User: Here are a target, a redoxin domain-containing protein from Paraburkholderia, and a minibinder of 82 residues.

Target: MQALAPRDGKPLVINLWATWCAPCQAEMPVLASAQARYPGLNLVFVNQGERRDTVDAFIKALNLRIANSLFDPELSVAKATETTAYPTTLFYDAS

Starting design: SEKFESTLILTVSKDQVEKVKERYEKLKKFKERQRELLGIEYEIELELTDEGGLRVKIRVVAPSEEKARMQAASLKKYLLAQ

Backbone model:
Amino acid sequence: MQALAPRDGKPLVINLWATWCAPCQAEMPVLASAQARYPGLNLVFVNQGERRDTVDAFIKALNLRIANSLFDPELSVAKATETTAYPTTLFYDAS
Amino acid sequence: SEKFESTLILTVSKDQVEKVKERYEKLKKFKERQRELLGIEYEIELELTDEGGLRVKIRVVAPSEEKARMQAASLKKYLLAQ
């Protein structure tokens, strides 16, 4: 399991999502614009259970602009947090 | 190919009705793309109750049992979110 948090003193917000998740599609543009408006926090989109090429094609098809996009094809985060529905937002303060 | 179905039924109180209706309308916008790109179909039926709330039926059909179940749970969570 790899660390997802940059060490820069900012709070970390992790959004767990998948392409098949319709509510994720509703929220992603709003969340993506929030990162640009609030550079004082780290917002990371972590795809659950999908290959990079599938996710990249999906993002391109929807014309989404997502910075901090990470991939969890083995569902390590969802399993560790017992996540059963997406999107799920995990919040970690700076300390 | 094989298809899997998951169905959830829930009731929301009248103070949540307008919020749930708004989120329902947003979810309708993604139905065609979900079906075309992912083979996932969902239907959400809203029925007004005698108490002024809503009975909500969520039905999902997907290419795997896990996707059907998790999409249904995700739709429910989104409709009920604060």

How does the binder sit?

Advisor: It lays two helices, a loop and part of a strand against the target. The first helix runs past target Thr19, Trp20 and Ala22 through Ala26, and reaches Leu62. The second meets target Trp20 and Pro23 and hydrogen-bonds to the stretch from Tyr86 to Thr88. All structures and binding outcomes here are predicted from modeled complexes, not measured. The starting design is our working design until a variant improves on it.

User: The first trial changes binder lysine 77 to threonine and tyrosine 78 to asparagine. Lys77 hydrogen-bonds to target Thr88 and the Pro87 backbone, while Tyr78 rests on target Pro23, Ala26 and Glu27. Would the variant bind less well?

Advisor: Yes, far less well in the prediction, which finds no reliable placement. Shorter side chains probably cannot reach those partners, though neither substitution can be blamed alone.

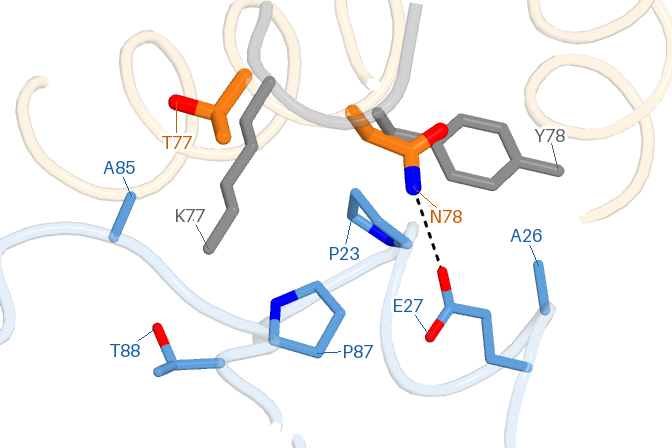
Lysine 77 to threonine and tyrosine 78 to asparagine near target Pro23, Glu27, Pro87 and Thr88, with old side chains gray, new ones orange and target residues blue. Throughout, dashed lines are the polar contacts of just the one model drawn; the text follows the consensus of the predictions, so the two can differ.

User: Binder Ile40, in a loop, leans on target Trp20. Determine whether binding rises after changing isoleucine 40 to valine.

Advisor: No, predicted binding falls steeply, and the complex becomes uncertain. Valine is just one carbon smaller, and the contacts do not explain so large an effect.

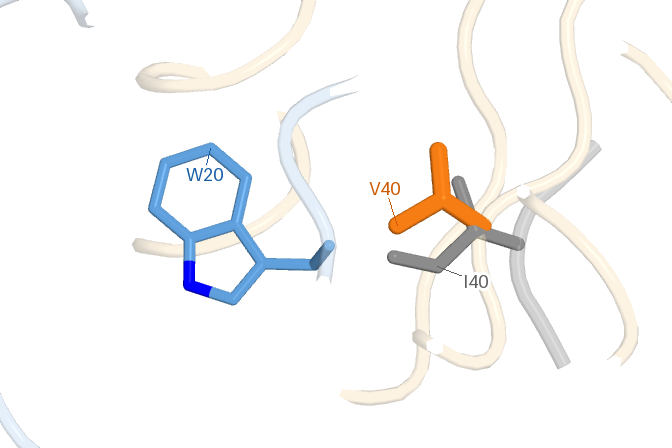
Isoleucine 40 to valine beside target Trp20, overlaid on the earlier pose.

User: Leu75, in the binder's second helix, sits against target Pro23. Is the effect of leucine 75 to alanine on affinity positive, negative, or null?

Advisor: Strongly negative, as modeled, with no dependable binding position. Alanine probably leaves the proline's nonpolar ring uncovered.

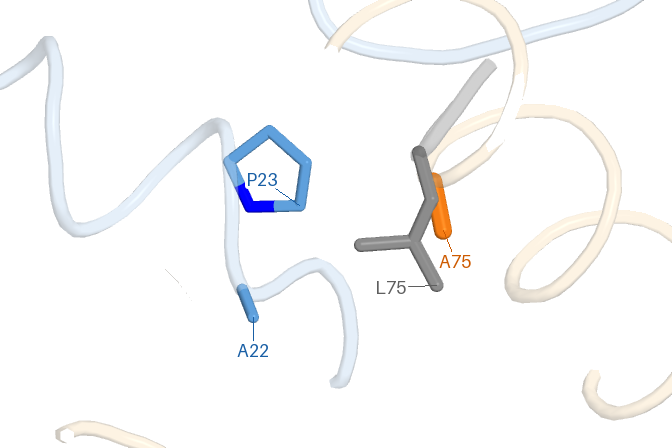
Leucine 75 to alanine near target Ala22 and Pro23.

User: Binder Gln71 hydrogen-bonds to the backbone of target Trp20 and Ala22 and touches Trp20 and Cys21. Would you expect glutamine 71 to arginine to loosen the hold?

Advisor: Yes, the predicted hold loosens greatly, and no convincing complex emerges. Glutamine's amide both donates and accepts hydrogen bonds. The longer, charged arginine only donates, so it likely mismatches this backbone.

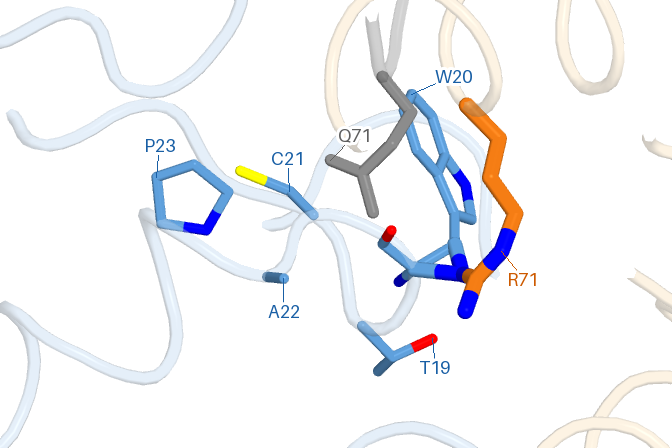
Glutamine 71 to arginine beside target Trp20, Cys21 and Ala22.

User: In the binder's first helix, Arg33 lies against target Leu62. Would changing arginine 33 to tyrosine make it bind less well?

Advisor: Yes, it is predicted to bind much less well, and its placement is unclear. A rigid ring may be unable to replace arginine's flexible reach and charged tip.

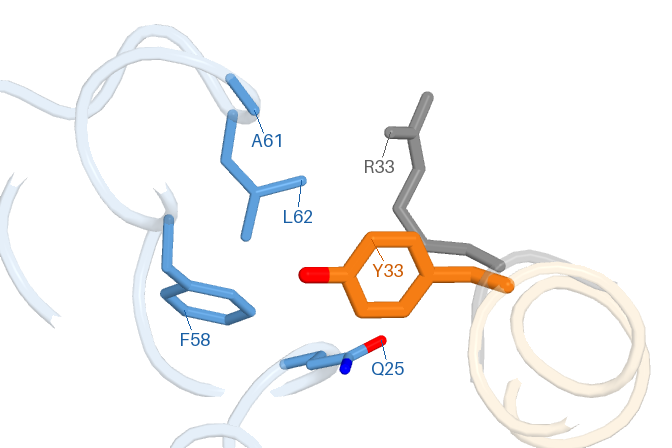
Arginine 33 to tyrosine near target Gln25, Phe58 and Leu62.

User: Binder Leu75 and Tyr78 both touch target Pro23, with Tyr78 also meeting Ala26 and Glu27. Determine whether binding rises with leucine 75 to phenylalanine plus tyrosine 78 to aspartate.

Advisor: No, computed binding drops sharply, with no trustworthy arrangement. Phenylalanine could crowd the proline, or aspartate could repel target Glu27. This trial cannot separate the two.

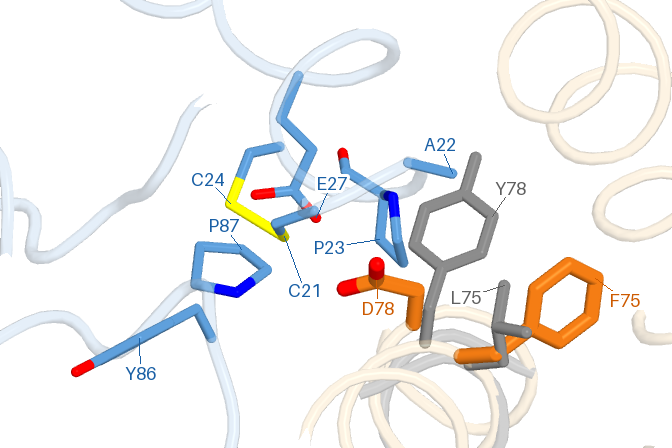
Leucine 75 to phenylalanine and tyrosine 78 to aspartate near target Pro23 and Glu27, overlaid on the earlier pose.

User: Leu38, in the binder's first helix, contacts target Thr19 and Trp20. Is the effect of leucine 38 to phenylalanine positive, negative, or null?

Advisor: Strongly positive for predicted affinity, so this becomes the working design. Phe38 keeps both contacts and adds target Phe58, suggesting that the larger ring better fills the space between the target's aromatic residues. Binder Arg33 also gains a hydrogen bond to target Gln25, while binder Gln34 loses its bond to the Thr19 backbone.

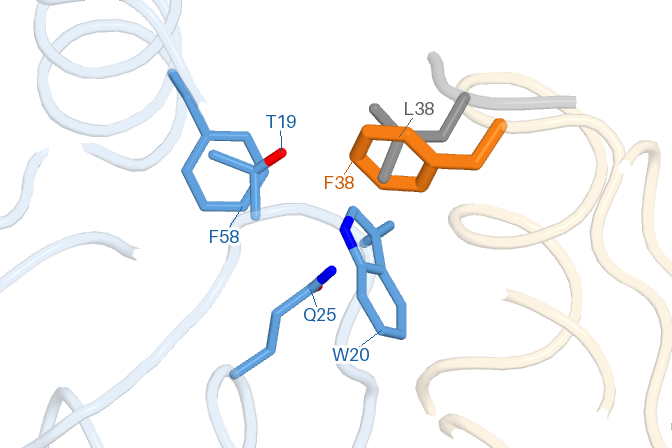
Leucine 38 to phenylalanine among target Thr19, Trp20 and Phe58.

User: Binder Phe30 lies on target Gln25 and Ala26, and Tyr78 on target Pro23, Ala26 and Glu27. Would you expect phenylalanine 30 to tryptophan with tyrosine 78 to methionine to loosen the hold?

Advisor: Yes, the modeled hold loosens considerably. Trp30 extends to target Leu62, but Met78 retains only Pro23, and binder Gln34 replaces Arg33 in bonding to target Gln25. Either crowding at 30 or thinner coverage at 78 could be responsible.

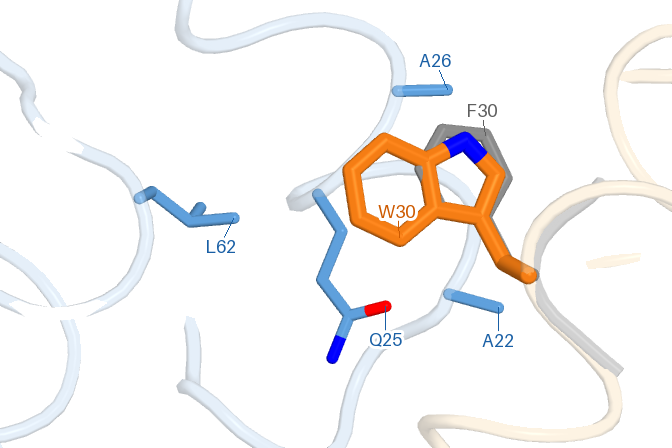
Phenylalanine 30 to tryptophan near target Gln25, Ala26 and Leu62.

User: Back to binder Leu75, on target Pro23. Would leucine 75 to isoleucine bind less well than the working design?

Advisor: No, about as well by prediction, so Leu75 stays. Ile75 still covers the proline, and binder Leu27 picks up target Ala22. Given the alanine result, enough nonpolar bulk seems to matter more than its exact branching.

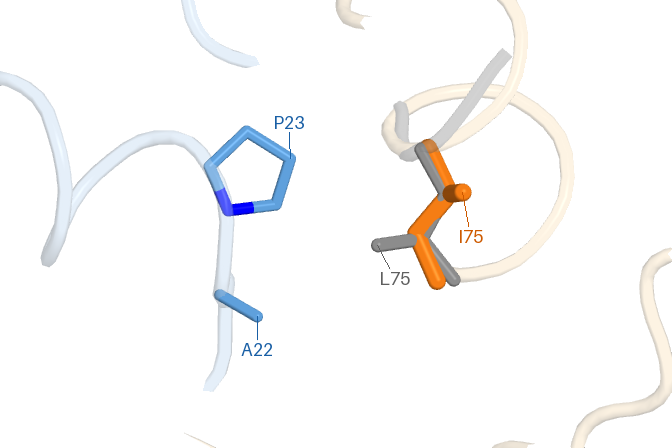
Leucine 75 to isoleucine near target Ala22 and Pro23.

User: Binder Phe38 touches target Thr19, Trp20 and Phe58. Determine whether binding rises after phenylalanine 38 to asparagine.

Advisor: No, predicted binding falls a long way. Asn38 hydrogen-bonds to the target's Thr19 backbone and still touches Trp20, but gives up Phe58, which binder Leu37 now meets. The bond from binder Arg33 to target Gln25 also goes. A new hydrogen bond apparently cannot repay the loss of a large nonpolar surface here.

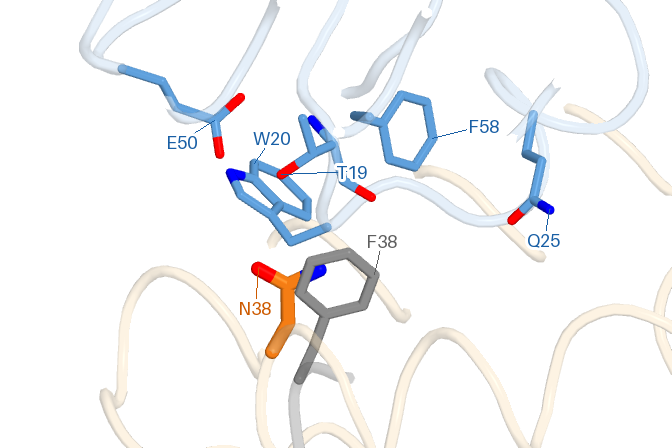
Phenylalanine 38 to asparagine near target Thr19, Trp20 and Phe58.

User: Binder Ser74 nestles against target Pro23 and Tyr86, hydrogen-bonding to the Tyr86 backbone. Is the effect of serine 74 to glutamate positive, negative, or null?

Advisor: Negative, with a large loss of computed affinity. Glu74 keeps that bond and reaches target Trp20, Cys21 and Ala85, but leaves Pro23, and binder Gln71 loses its bond to the Trp20 backbone. A long, charged side chain probably disturbs a snug spot.

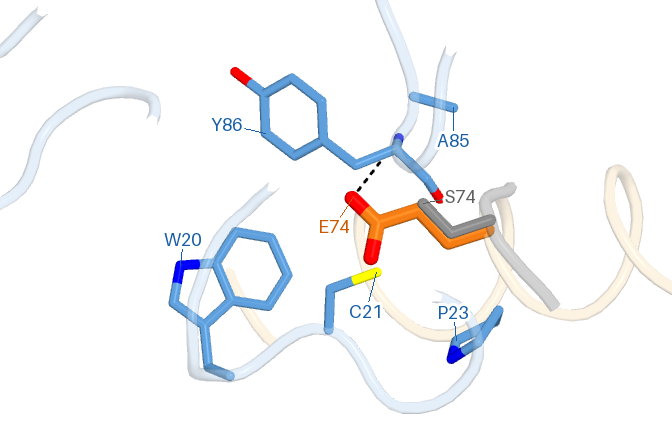
Serine 74 to glutamate among target Trp20, Cys21, Pro23, Ala85 and Tyr86.

User: Binder Phe30 covers target Gln25 and Ala26, and Lys67 lies along target Trp20. Would you expect phenylalanine 30 to asparagine with lysine 67 to glutamine to loosen the hold?

Advisor: Yes, the predicted hold is much looser. Asn30 only grazes target Ala22 and Ala26, while Gln67 stays on Trp20. Lost nonpolar cover at 30 or lost charge at 67 might each contribute.

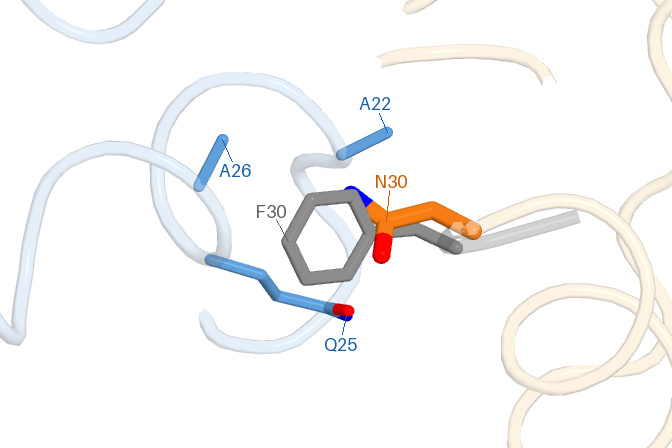
Phenylalanine 30 to asparagine near target Ala22, Gln25 and Ala26.

User: Binder Leu27 touches target Pro23, and Ala73 just brushes target Thr84 and Ala85. Would leucine 27 to alanine with alanine 73 to serine bind less well?

Advisor: Yes, far less well in the model. Ser73 settles against target Ala85, but Ala27 makes no lasting contact. Uncovering Pro23 is a plausible cause, although the serine may share the blame.

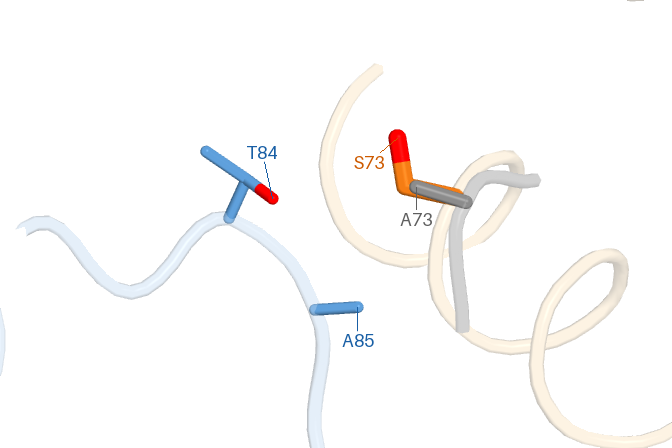
Alanine 73 to serine beside target Thr84 and Ala85.

User: Binder Lys67 and Gln71 both touch target Trp20, and Gln71 bonds to the backbone there and at Ala22. Determine whether binding rises with lysine 67 to glutamate plus glutamine 71 to isoleucine.

Advisor: No, it is predicted to fall heavily, with no credible docking. Isoleucine's side chain cannot hydrogen-bond, and glutamate reverses the charge beside the tryptophan. Either could matter.

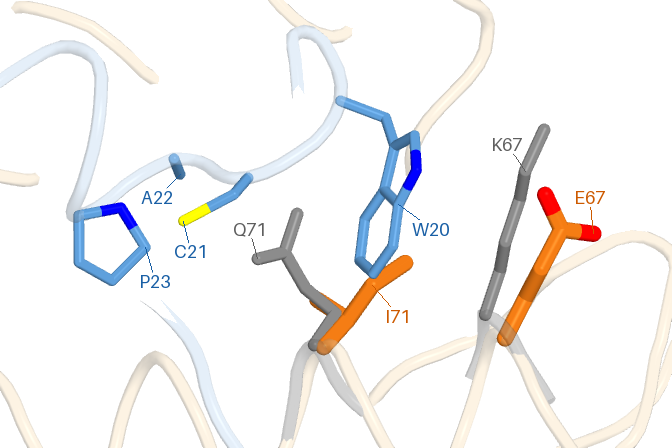
Lysine 67 to glutamate and glutamine 71 to isoleucine near target Trp20 and Ala22, overlaid on the earlier pose.

User: Now take binder Lys67 alone, lying on target Trp20. Is the effect of lysine 67 to serine positive, negative, or null?

Advisor: Markedly negative for modeled affinity. Ser67 has no consistent contact, binder Ile40 also leaves target Trp20, and binder Ser74 stops nestling against target Pro23 and Tyr86. Lysine's long chain and positive tip likely both suit the aromatic ring.

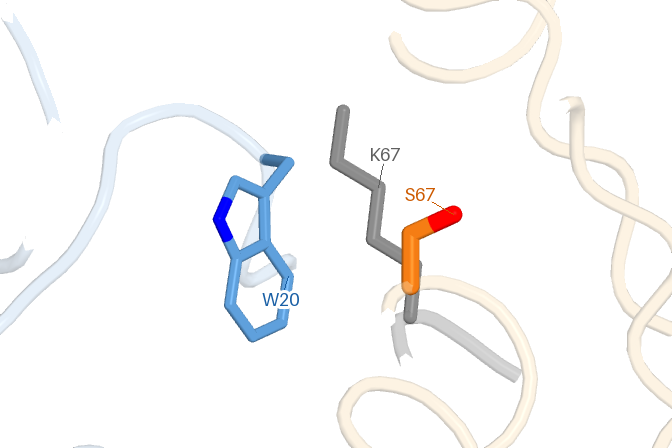
Lysine 67 to serine beside target Trp20.

User: Binder Phe30 contacts target Gln25 and Ala26, and Gln34 now contacts target Ala22. Would you expect phenylalanine 30 to valine with glutamine 34 to valine to loosen the hold?

Advisor: No, the predicted hold tightens, and both substitutions enter the working design. Both valines touch target Ala22, and Val30 keeps Gln25 and Ala26. Binder Leu27 gains target Ala22, Leu37 gains target Phe58, and Tyr78 hydrogen-bonds to target Glu27. A few contacts lapse, including binder Ile40 on target Trp20. Compact nonpolar side chains may let the helix seat better, but the credit belongs to the pair.

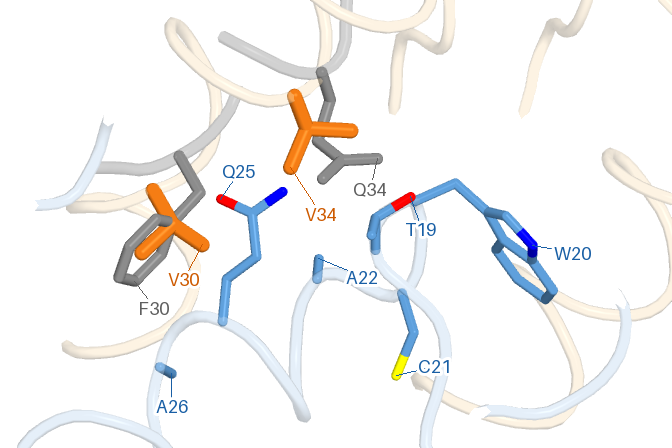
Phenylalanine 30 to valine and glutamine 34 to valine near target Ala22, Gln25 and Ala26.

User: Binder Lys77 touches target Ala85 and hydrogen-bonds to Thr88 and the Pro87 backbone. Would lysine 77 to isoleucine bind less well?

Advisor: Yes, predicted binding is weaker. Ile77 merely skims target Ala85. Binder Ile40 and Met70 regain target Trp20 and Thr84, respectively, but that apparently does not offset the lost hydrogen bonds.

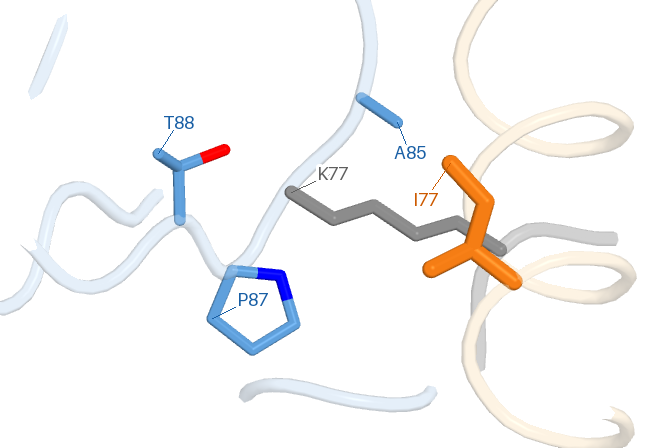
Lysine 77 to isoleucine near target Ala85, Pro87 and Thr88.

User: Binder Arg33 hydrogen-bonds to target Gln25 and rests on Leu62. Determine whether binding rises after arginine 33 to alanine.

Advisor: No, computed binding plunges, leaving the placement in doubt. Alanine is probably too short for either partner. Since tyrosine also fares poorly, bulk alone seems insufficient.

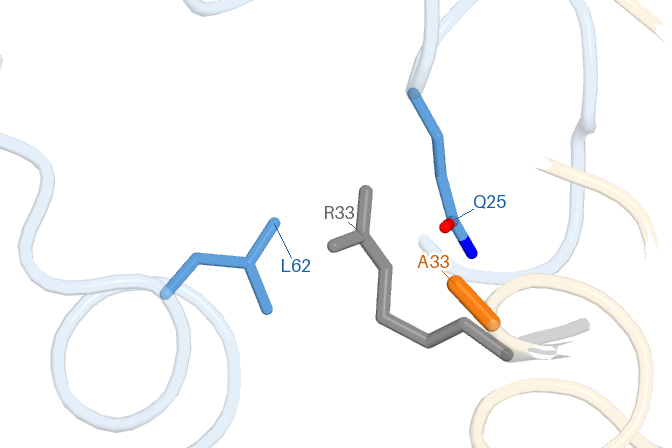
Arginine 33 to alanine near target Gln25 and Leu62, overlaid on the earlier pose.

User: Which design is best overall?

Advisor: The one carrying leucine 38 to phenylalanine, phenylalanine 30 to valine and glutamine 34 to valine. It is predicted to bind far better than the starting design, and its interface is modeled with confidence.

Final design: SEKFESTLILTVSKDQVEKVKERYEKLKKVKERVRELFGIEYEIELELTDEGGLRVKIRVVAPSEEKARMQAASLKKYLLAQ

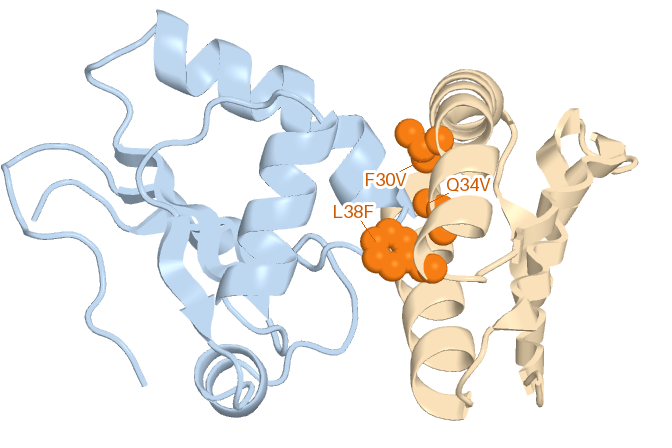
The final complex, with the target pale blue, the binder pale orange and side chains differing from the start as orange spheres.

User: What does this target want from a binder?

Advisor: The predictions favor nonpolar cover around target Trp20, Ala22, Pro23 and Phe58. On the binder, that means an aromatic ring at 38, leucine or isoleucine at 75, and the valine pair at 30 and 34. They also favor keeping Ile40, for unclear reasons, and Leu27 and Tyr78, which are only ever changed alongside another residue.

The favored polar residues on the binder are Gln71 and a small Ser74 against the target's backbone, Arg33 reaching target Gln25, Lys67 along target Trp20, and Lys77 reaching target Pro87 and Thr88. The predictions disfavor shortening those long side chains, putting a small polar residue at 38, or placing a long charged one at 71 or 74, even when the substitution adds contacts.